# Fitting a nanobody to a DUF3310 domain-containing protein

A histidine on a loop between two helices marked out this site on a DUF3310 domain-containing protein from Pseudomonadales. The neighboring helices offered hydrophobic side chains, bordered by glutamates. The binder was a nanobody, numbered here sequentially rather than by an antibody scheme. Nothing was measured: every structure and outcome is a prediction.

Target: MVNHPPHYTGHPSGVECIEVAEHLPFCLGNAFEYLYLRDAKGNPLENIEKAIWYVNRHQETYPDKPALPEEAREALGMIVVHEPHPFGAAMLLIAGPQQCGSYDACMEMLKAEAERLRSGAAPRQAA

Starting nanobody: EVQLVESGGGLVQAGGSLRLSCVASGILSDGIILAWYRQPPGNERDWVATIYRSATKYADSVKGRFTVSRDNAKNTLYLQMNSLEPEDTATYYCWDYNRLIWGQGTLVTVSS

This is the structural model for those sequences.
Amino acid sequence: MVNHPPHYTGHPSGVECIEVAEHLPFCLGNAFEYLYLRDAKGNPLENIEKAIWYVNRHQETYPDKPALPEEAREALGMIVVHEPHPFGAAMLLIAGPQQCGSYDACMEMLKAEAERLRSGAAPRQAA
Amino acid sequence: EVQLVESGGGLVQAGGSLRLSCVASGILSDGIILAWYRQPPGNERDWVATIYRSATKYADSVKGRFTVSRDNAKNTLYLQMNSLEPEDTATYYCWDYNRLIWGQGTLVTVSS
Repeated sequence: MVNHPPHYTGHPSGVECIEVAEHLPFCLGNAFEYLYLRDAKGNPLENIEKAIWYVNRHQETYPDKPALPEEAREALGMIVVHEPHPFGAAMLLIAGPQQCGSYDACMEMLKAEAERLRSGAAPRQAA
Repeated sequence: EVQLVESGGGLVQAGGSLRLSCVASGILSDGIILAWYRQPPGNERDWVATIYRSATKYADSVKGRFTVSRDNAKNTLYLQMNSLEPEDTATYYCWDYNRLIWGQGTLVTVSS
């Protein structure tokens, strides 16, 4: 049995997903990870759709999230600097400070990207 | 409500330089991630550069020619564009990742 390693470092930032995700509630941590790894495993479209599902699930059940500690905020910023729109914005809305309507905005952006991919557009990758 | 206003665009000859400014009506603290995008005529918006604190990233097409910077005391994001080429012709937009707002754009035309 091979568990997915919790500290994948293939992202252009060189920052591991777990540096942010371990500080998030379960569903938001999963959503963040699906976006972070969207091009490393599986199908980018499916990964975006799973992230949307997890954001929606979090919003439906217990939408609060704790503030990230300083090191995790720095890690988040370093990851996002390498992310094209909408993924950088979506990751900020998932892991950053909670704002009114932030989960809806996150899901709207990701749904638009999912539709773009369904129409045959190329995936947008971290650089 | 925070607004972003770009300025500094214009007509410039190839090889020339131009500095764009993006002034925010609200505070641009170090925690705000800011970017420049550009939209060539008839095309989609393309990412140009992103800045978070001192960390910067650039599209390959502009590396070594463009420099993004910020002055938080003036609530301003800058894009210094050197060695301009006709392919740099576009409307340039600033983007605030945290607030999800775009500026209205400033047109840069590079003539050969």

In the starting model, binder Y37 and W95 lay against that histidine, target H85. CDR2 covered the target helix carrying E74, M78 and V81, while binder Y97 and L100 in CDR3 met the helix carrying L92 and L93. Each round's substitutions were made on the nanobody and compared with the best design so far.

## Round 1

L to I at position 28, I to T at position 33 and Y to F at position 52 made no appreciable predicted difference, so the starting design stayed. In CDR1, position 28 had no stable contact either way, while T33 only grazed target L92, where isoleucine had covered V80 and L92. In CDR2, F52 kept target G77 and V81 and exchanged M78 for E74.

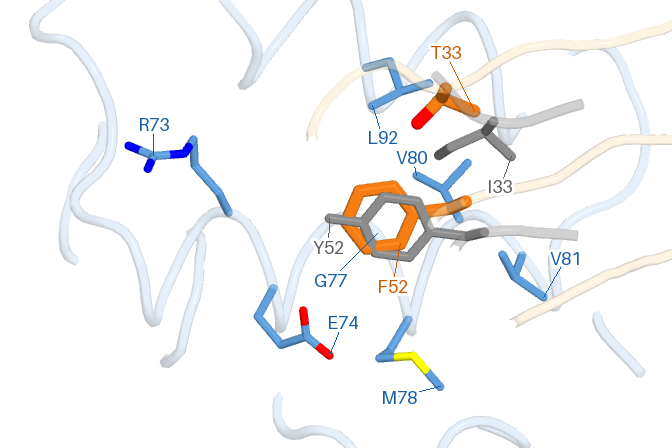
Y to F at position 52 and I to T at position 33 near target G77, V81 and L92, with old side chains gray, new ones orange and target residues blue. Throughout, dashed lines are the polar contacts of just the one model drawn; the text goes by what most predictions agree on, which may be fewer bonds.

## Round 2

Y to M at position 52 was predicted to bind worse. Tyrosine had spanned target G77, M78 and V81; methionine gave no reliable pose. Glycine leaves a flat patch on a helix, which probably suited a ring better than a flexible chain.

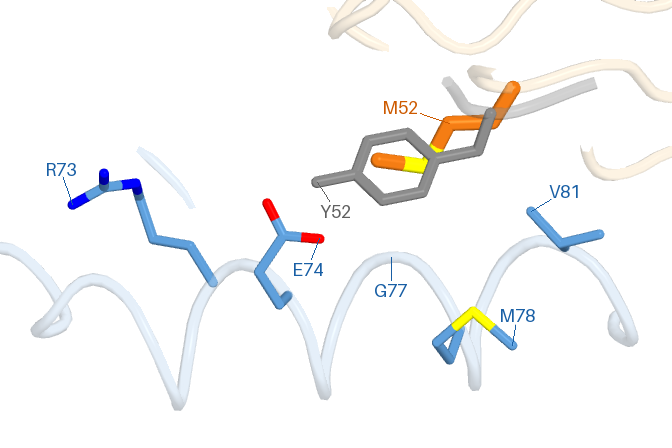
Y to M at position 52 beside target G77, M78 and V81.

## Round 3

Y to F at position 52, A to G at position 55 and L to F at position 100 underperformed in silico, and the binder could not be placed confidently. Phenylalanine at 52 had been tolerated in round 1, so suspicion fell on removing the methyl that touched target M78, or on crowding target A89 and L93 at position 100.

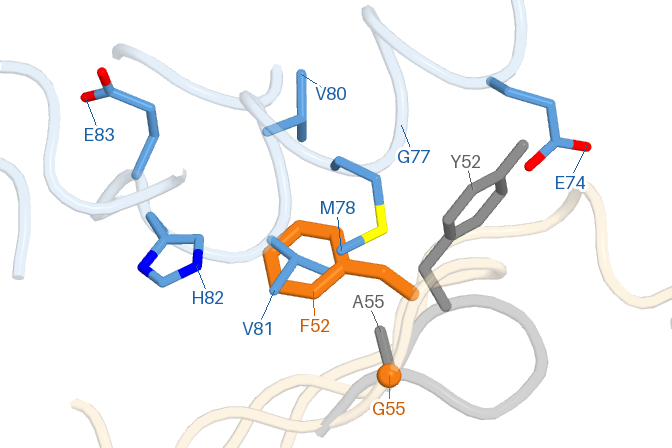
Y to F at position 52 and A to G at position 55, overlaid on the earlier pose by target G77, M78 and V81.

## Round 4

K to N at position 57, in CDR2, had a large positive predicted effect and was carried forward. Lysine had simply rested against target V81 and H82. Asparagine still touched V81 but hydrogen-bonded to its backbone, to the backbone of target A127 and to H82. A short amide that both donates and accepts hydrogen bonds apparently suited this helix end.

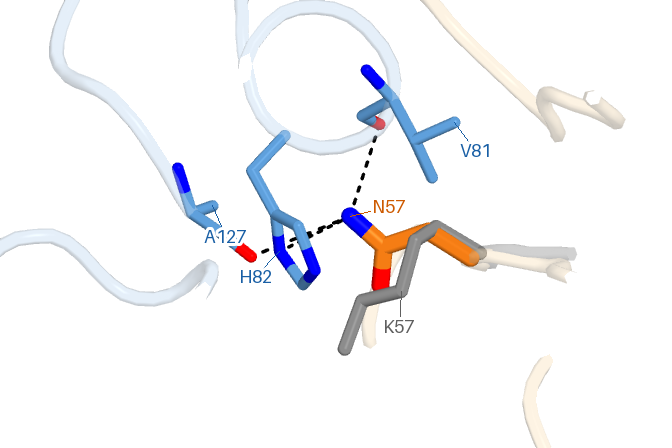
K to N at position 57 with target V81, H82 and A127.

## Round 5

L to I at position 28, N to K at position 57 and N to Q at position 98 were expected to hurt greatly. Lysine reached the target's A127 backbone but lost the hydrogen bonds to V81 and H82. Position 28 stayed clear of the target and Q98 only brushed it, so reversing round 4 was the likely cause.

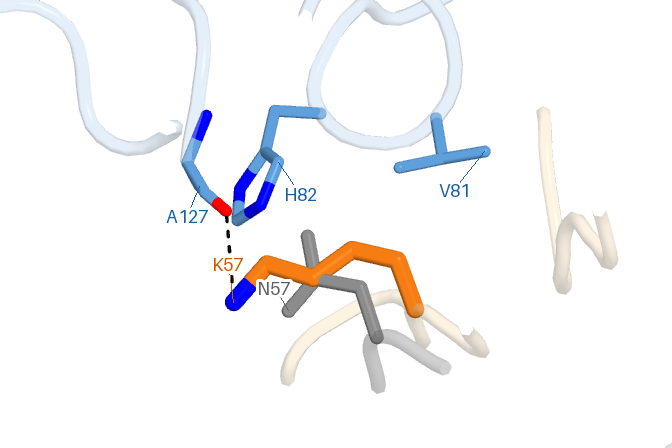
N to K at position 57 with target V81, H82 and A127.

## Round 6

With T to Y at position 50, N to R at position 57 and L to E at position 100, the design was predicted to bind far worse. It took a different pose, with Y50 leaving target V81 for G88, A89 and L92, and R57 moving to E83 and P84. The asparagine's bonds were gone, and E100 traded hydrophobic contact with target L93 for a probably repulsive approach to D104.

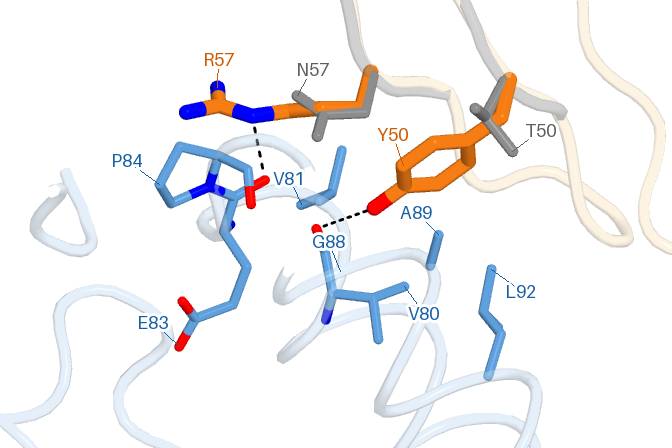
N to R at position 57 and T to Y at position 50 near target V81, E83 and L92, with the old binder overlaid on the new pose.

## Round 7

G to S at position 31, I to T at position 33 and Y to F at position 52 had a negative predicted effect. S31 made no lasting contact, and T33 kept target V80 but lost G77 and L92. Unlike in round 1, binder Y52 had been hydrogen-bonding to target E74, so its hydroxyl may have mattered more. Binder N57 also lost its bond to the target's V81 backbone.

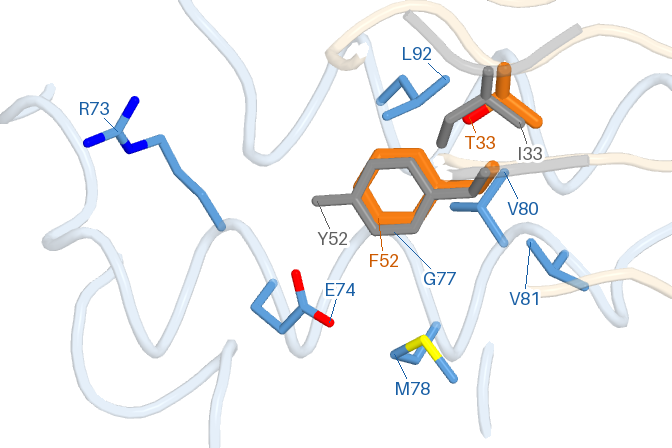
Y to F at position 52 and I to T at position 33 near target E74, V80 and L92.

## Round 8

N to D at position 57 underperformed badly in silico, leaving no dependable pose. Aspartate matches asparagine in size, but its charged side chain cannot donate hydrogen bonds to backbone carbonyls. That probably undid the links to target V81 and A127.

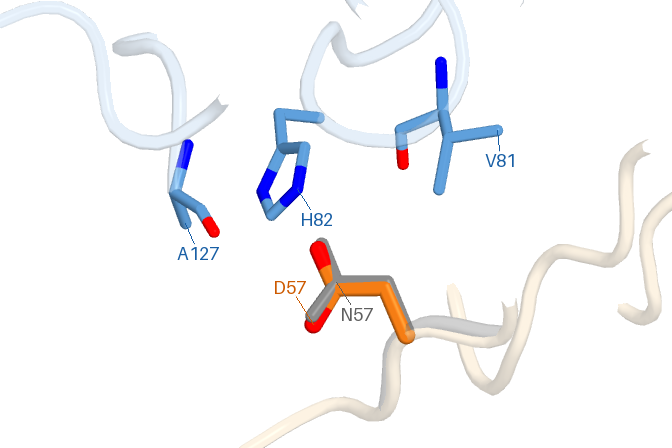
N to D at position 57, overlaid on the earlier pose by target V81, H82 and A127.

## Round 9

Y to S at position 52, R to N at position 53 and L to Y at position 100 were predicted to bind much worse. S52 bonded to the target's G77 backbone but gave up E74, M78 and V81. In CDR2, N53 also lost arginine's salt bridges to target E70 and E74. Y100 added target M109, apparently too little compensation.

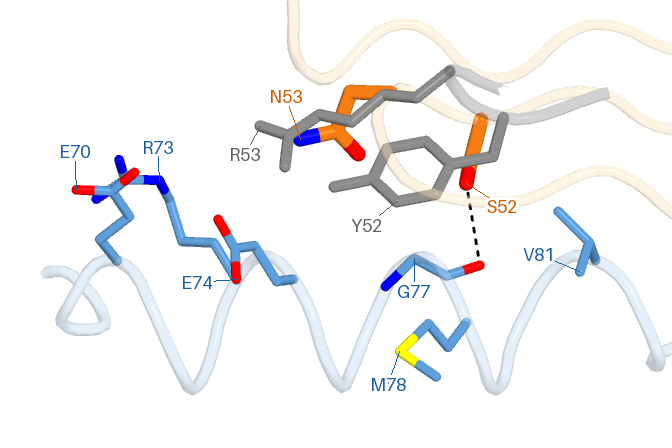
Y to S at position 52 and R to N at position 53 near target E70, E74 and G77.

## Round 10

The predicted effect of Y to I at position 52, A to I at position 55 and L to H at position 100 was strongly negative. No convincing pose emerged. Branched side chains may have fitted poorly around target G77 and M78, or histidine may have been too polar for target L93.

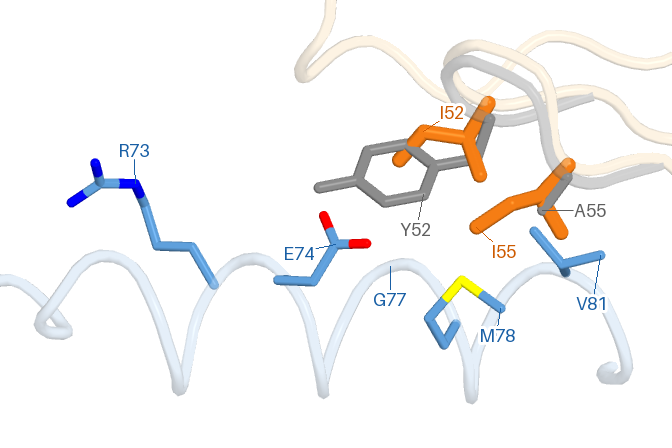
Y to I at position 52 and A to I at position 55, overlaid on the earlier pose by target G77 and M78.

## Round 11

Y to S at position 52, N to A at position 98 and L to P at position 100 were expected to hurt severely. Serine again reached only target G77, A98 skimmed L92 as asparagine had, and proline let go of L93. Thinner packing on both target helices was a plausible cause.

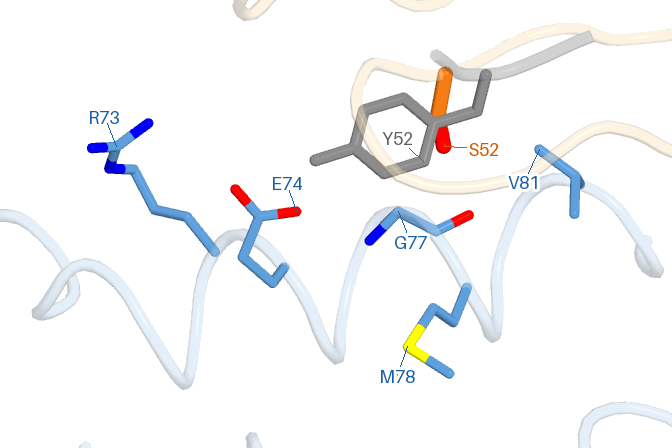
Y to S at position 52 beside target G77, M78 and V81.

## Round 12

I to S at position 33, Y to Q at position 52 and N to K at position 98 underperformed heavily in silico. The pose was too uncertain to read, but polar residues had replaced two side chains covering the largely hydrophobic patch from target G77 to V81.

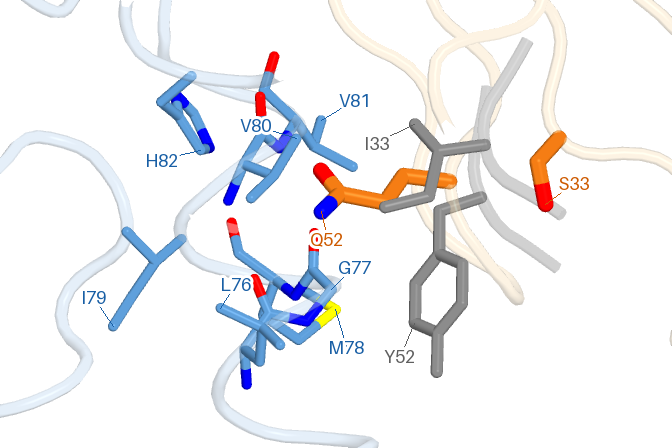
Y to Q at position 52 and I to S at position 33, overlaid on the earlier pose by target G77, V80 and V81.

## Round 13

N to F at position 57 was predicted to bind far worse, with no trustworthy placement. The bulky ring could form none of asparagine's side-chain hydrogen bonds, suggesting again that the spot by target V81 and H82 needed a compact polar group.

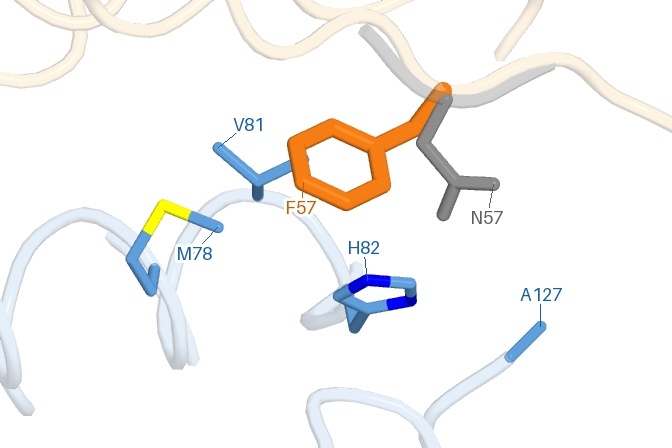
N to F at position 57, overlaid on the earlier pose by target V81, H82 and A127.

## Round 14

Within CDR3, W to M at position 95, N to W at position 98 and L to I at position 100 had a large negative predicted effect. M95 still met target H85, W98 spread over L92, P97 and C100, and I100 added M109. These contacts did not explain the drop, though H85 had lost an aromatic partner and binder Y52 its bond to target E74.

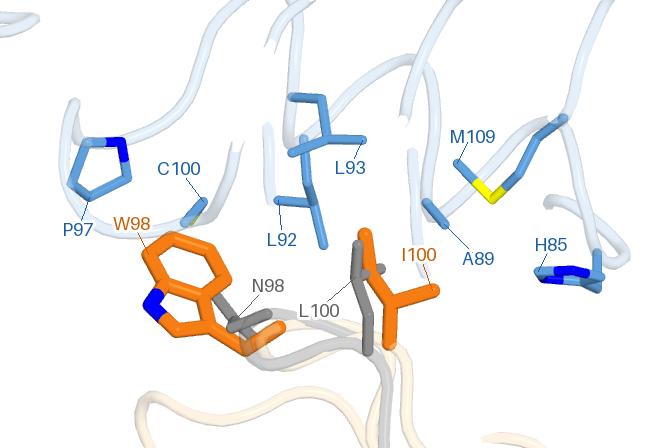
L to I at position 100 and N to W at position 98 near target L92, L93 and M109.

## Round 15

S to T at position 54, T to V at position 56 and N to H at position 98 outperformed the best design so far in silico, and all were kept. H98 settled against target L92, which asparagine had only grazed, while T54 and V56 in CDR2 made no persistent contact. Binder R53 added packing against target E74 but lost its salt bridge to E70. No substitution could be credited alone.

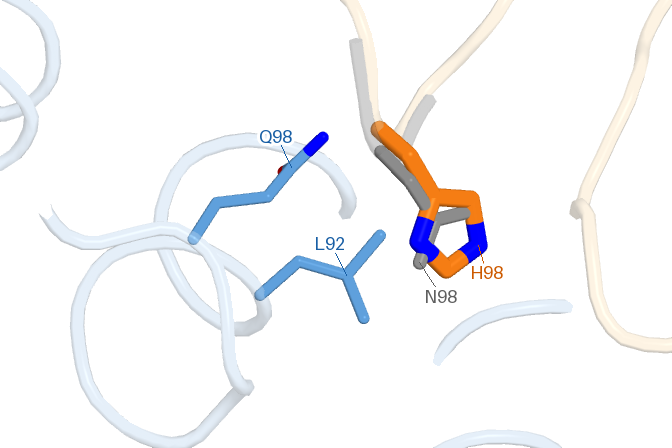
N to H at position 98 with target L92 and Q98.

## Round 16

I to E at position 33, T to S at position 50 and L to F at position 100 were expected to hurt greatly, and the pose became uncertain. Placing a charge against target V80 and L92 was probably costly, though the changes beside target V81 and L93 could have contributed.

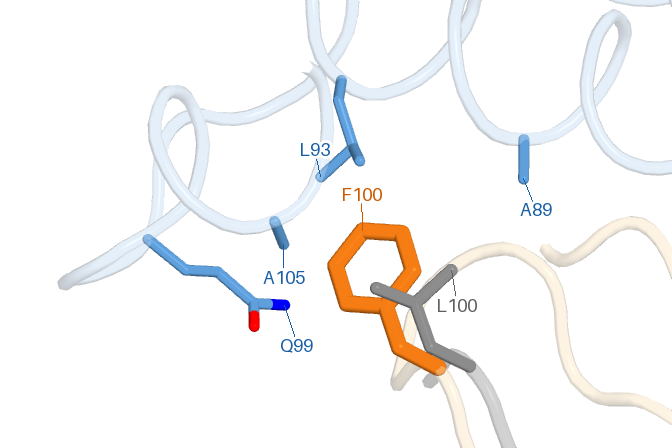
L to F at position 100 near target A89, L93 and A105.

## Round 17

A to P at position 55, W to Y at position 95 and H to V at position 98 were predicted to bind worse. The pose shifted: P55 added target G77, but Y95 scarcely reached H85 and V98 made only glancing contacts. Binder Y37 lost its bond to the H85 backbone, so a looser hold on that target loop may have been responsible.

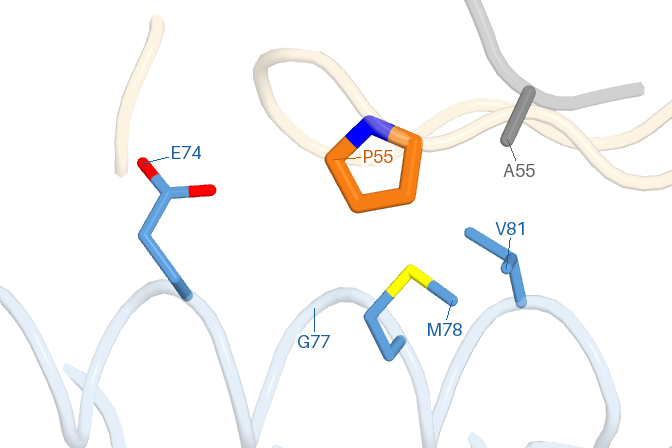
A to P at position 55 beside target G77 and M78.

## Round 18

R to H at position 53, R to Y at position 99 and L to M at position 100 underperformed by a wide margin in silico. M100 kept target L93 and position 99 stayed out of contact, but H53 lost the salt bridge to target E74. As the pose shifted, binder E44 parted from target R116 and R124, and binder Y37 lost its bond to H85. These polar losses probably contributed.

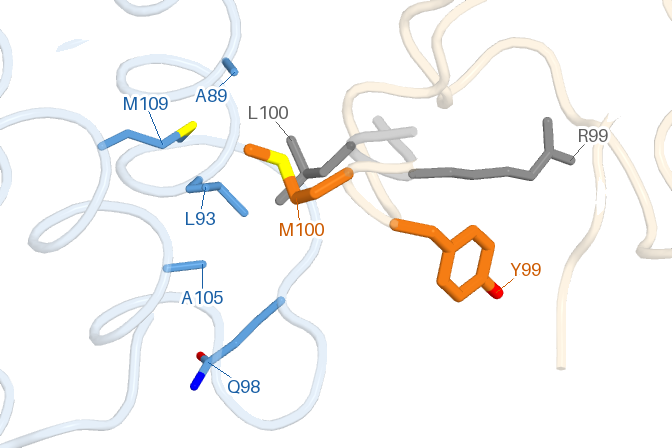
L to M at position 100 and R to Y at position 99 near target A89, L93 and M109.

## What this target wants

The best design came from round 15 and carried T54, V56, N57 and H98. It had a confidently modelled interface and was predicted to bind far better than the start.

Final nanobody: EVQLVESGGGLVQAGGSLRLSCVASGILSDGIILAWYRQPPGNERDWVATIYRTAVNYADSVKGRFTVSRDNAKNTLYLQMNSLEPEDTATYYCWDYHRLIWGQGTLVTVSS

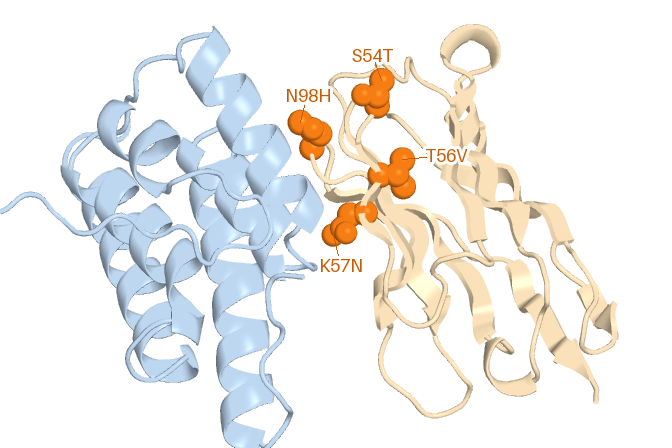
The final complex, with the target pale blue, the binder pale orange and side chains that differ from the start as orange spheres.

The predictions most clearly favored asparagine at binder position 57, hydrogen-bonding to target V81, H82 and A127. Lysine, aspartate and phenylalanine each did far worse in single-substitution comparisons. They also favored tyrosine at 52, with its ring over target G77, M78 and V81 and its hydroxyl available to E74.

Other preferences rested on combined substitutions and were less certain. They included hydrophobic I33 and L100 against target V80, L92 and L93, small T50 and A55 against V81 and M78, and a positive R53 beside E74. Binder W95 and H98 suited target H85 and L92. Binder Y37 at H85, Y97 at V80 and L92, and E44 opposite R116 and R124 completed the interface but were never varied.

The predictions argued against charge on the hydrophobic patches, small or flexible residues at 52, and extra contacts gained at the expense of existing hydrogen bonds and salt bridges.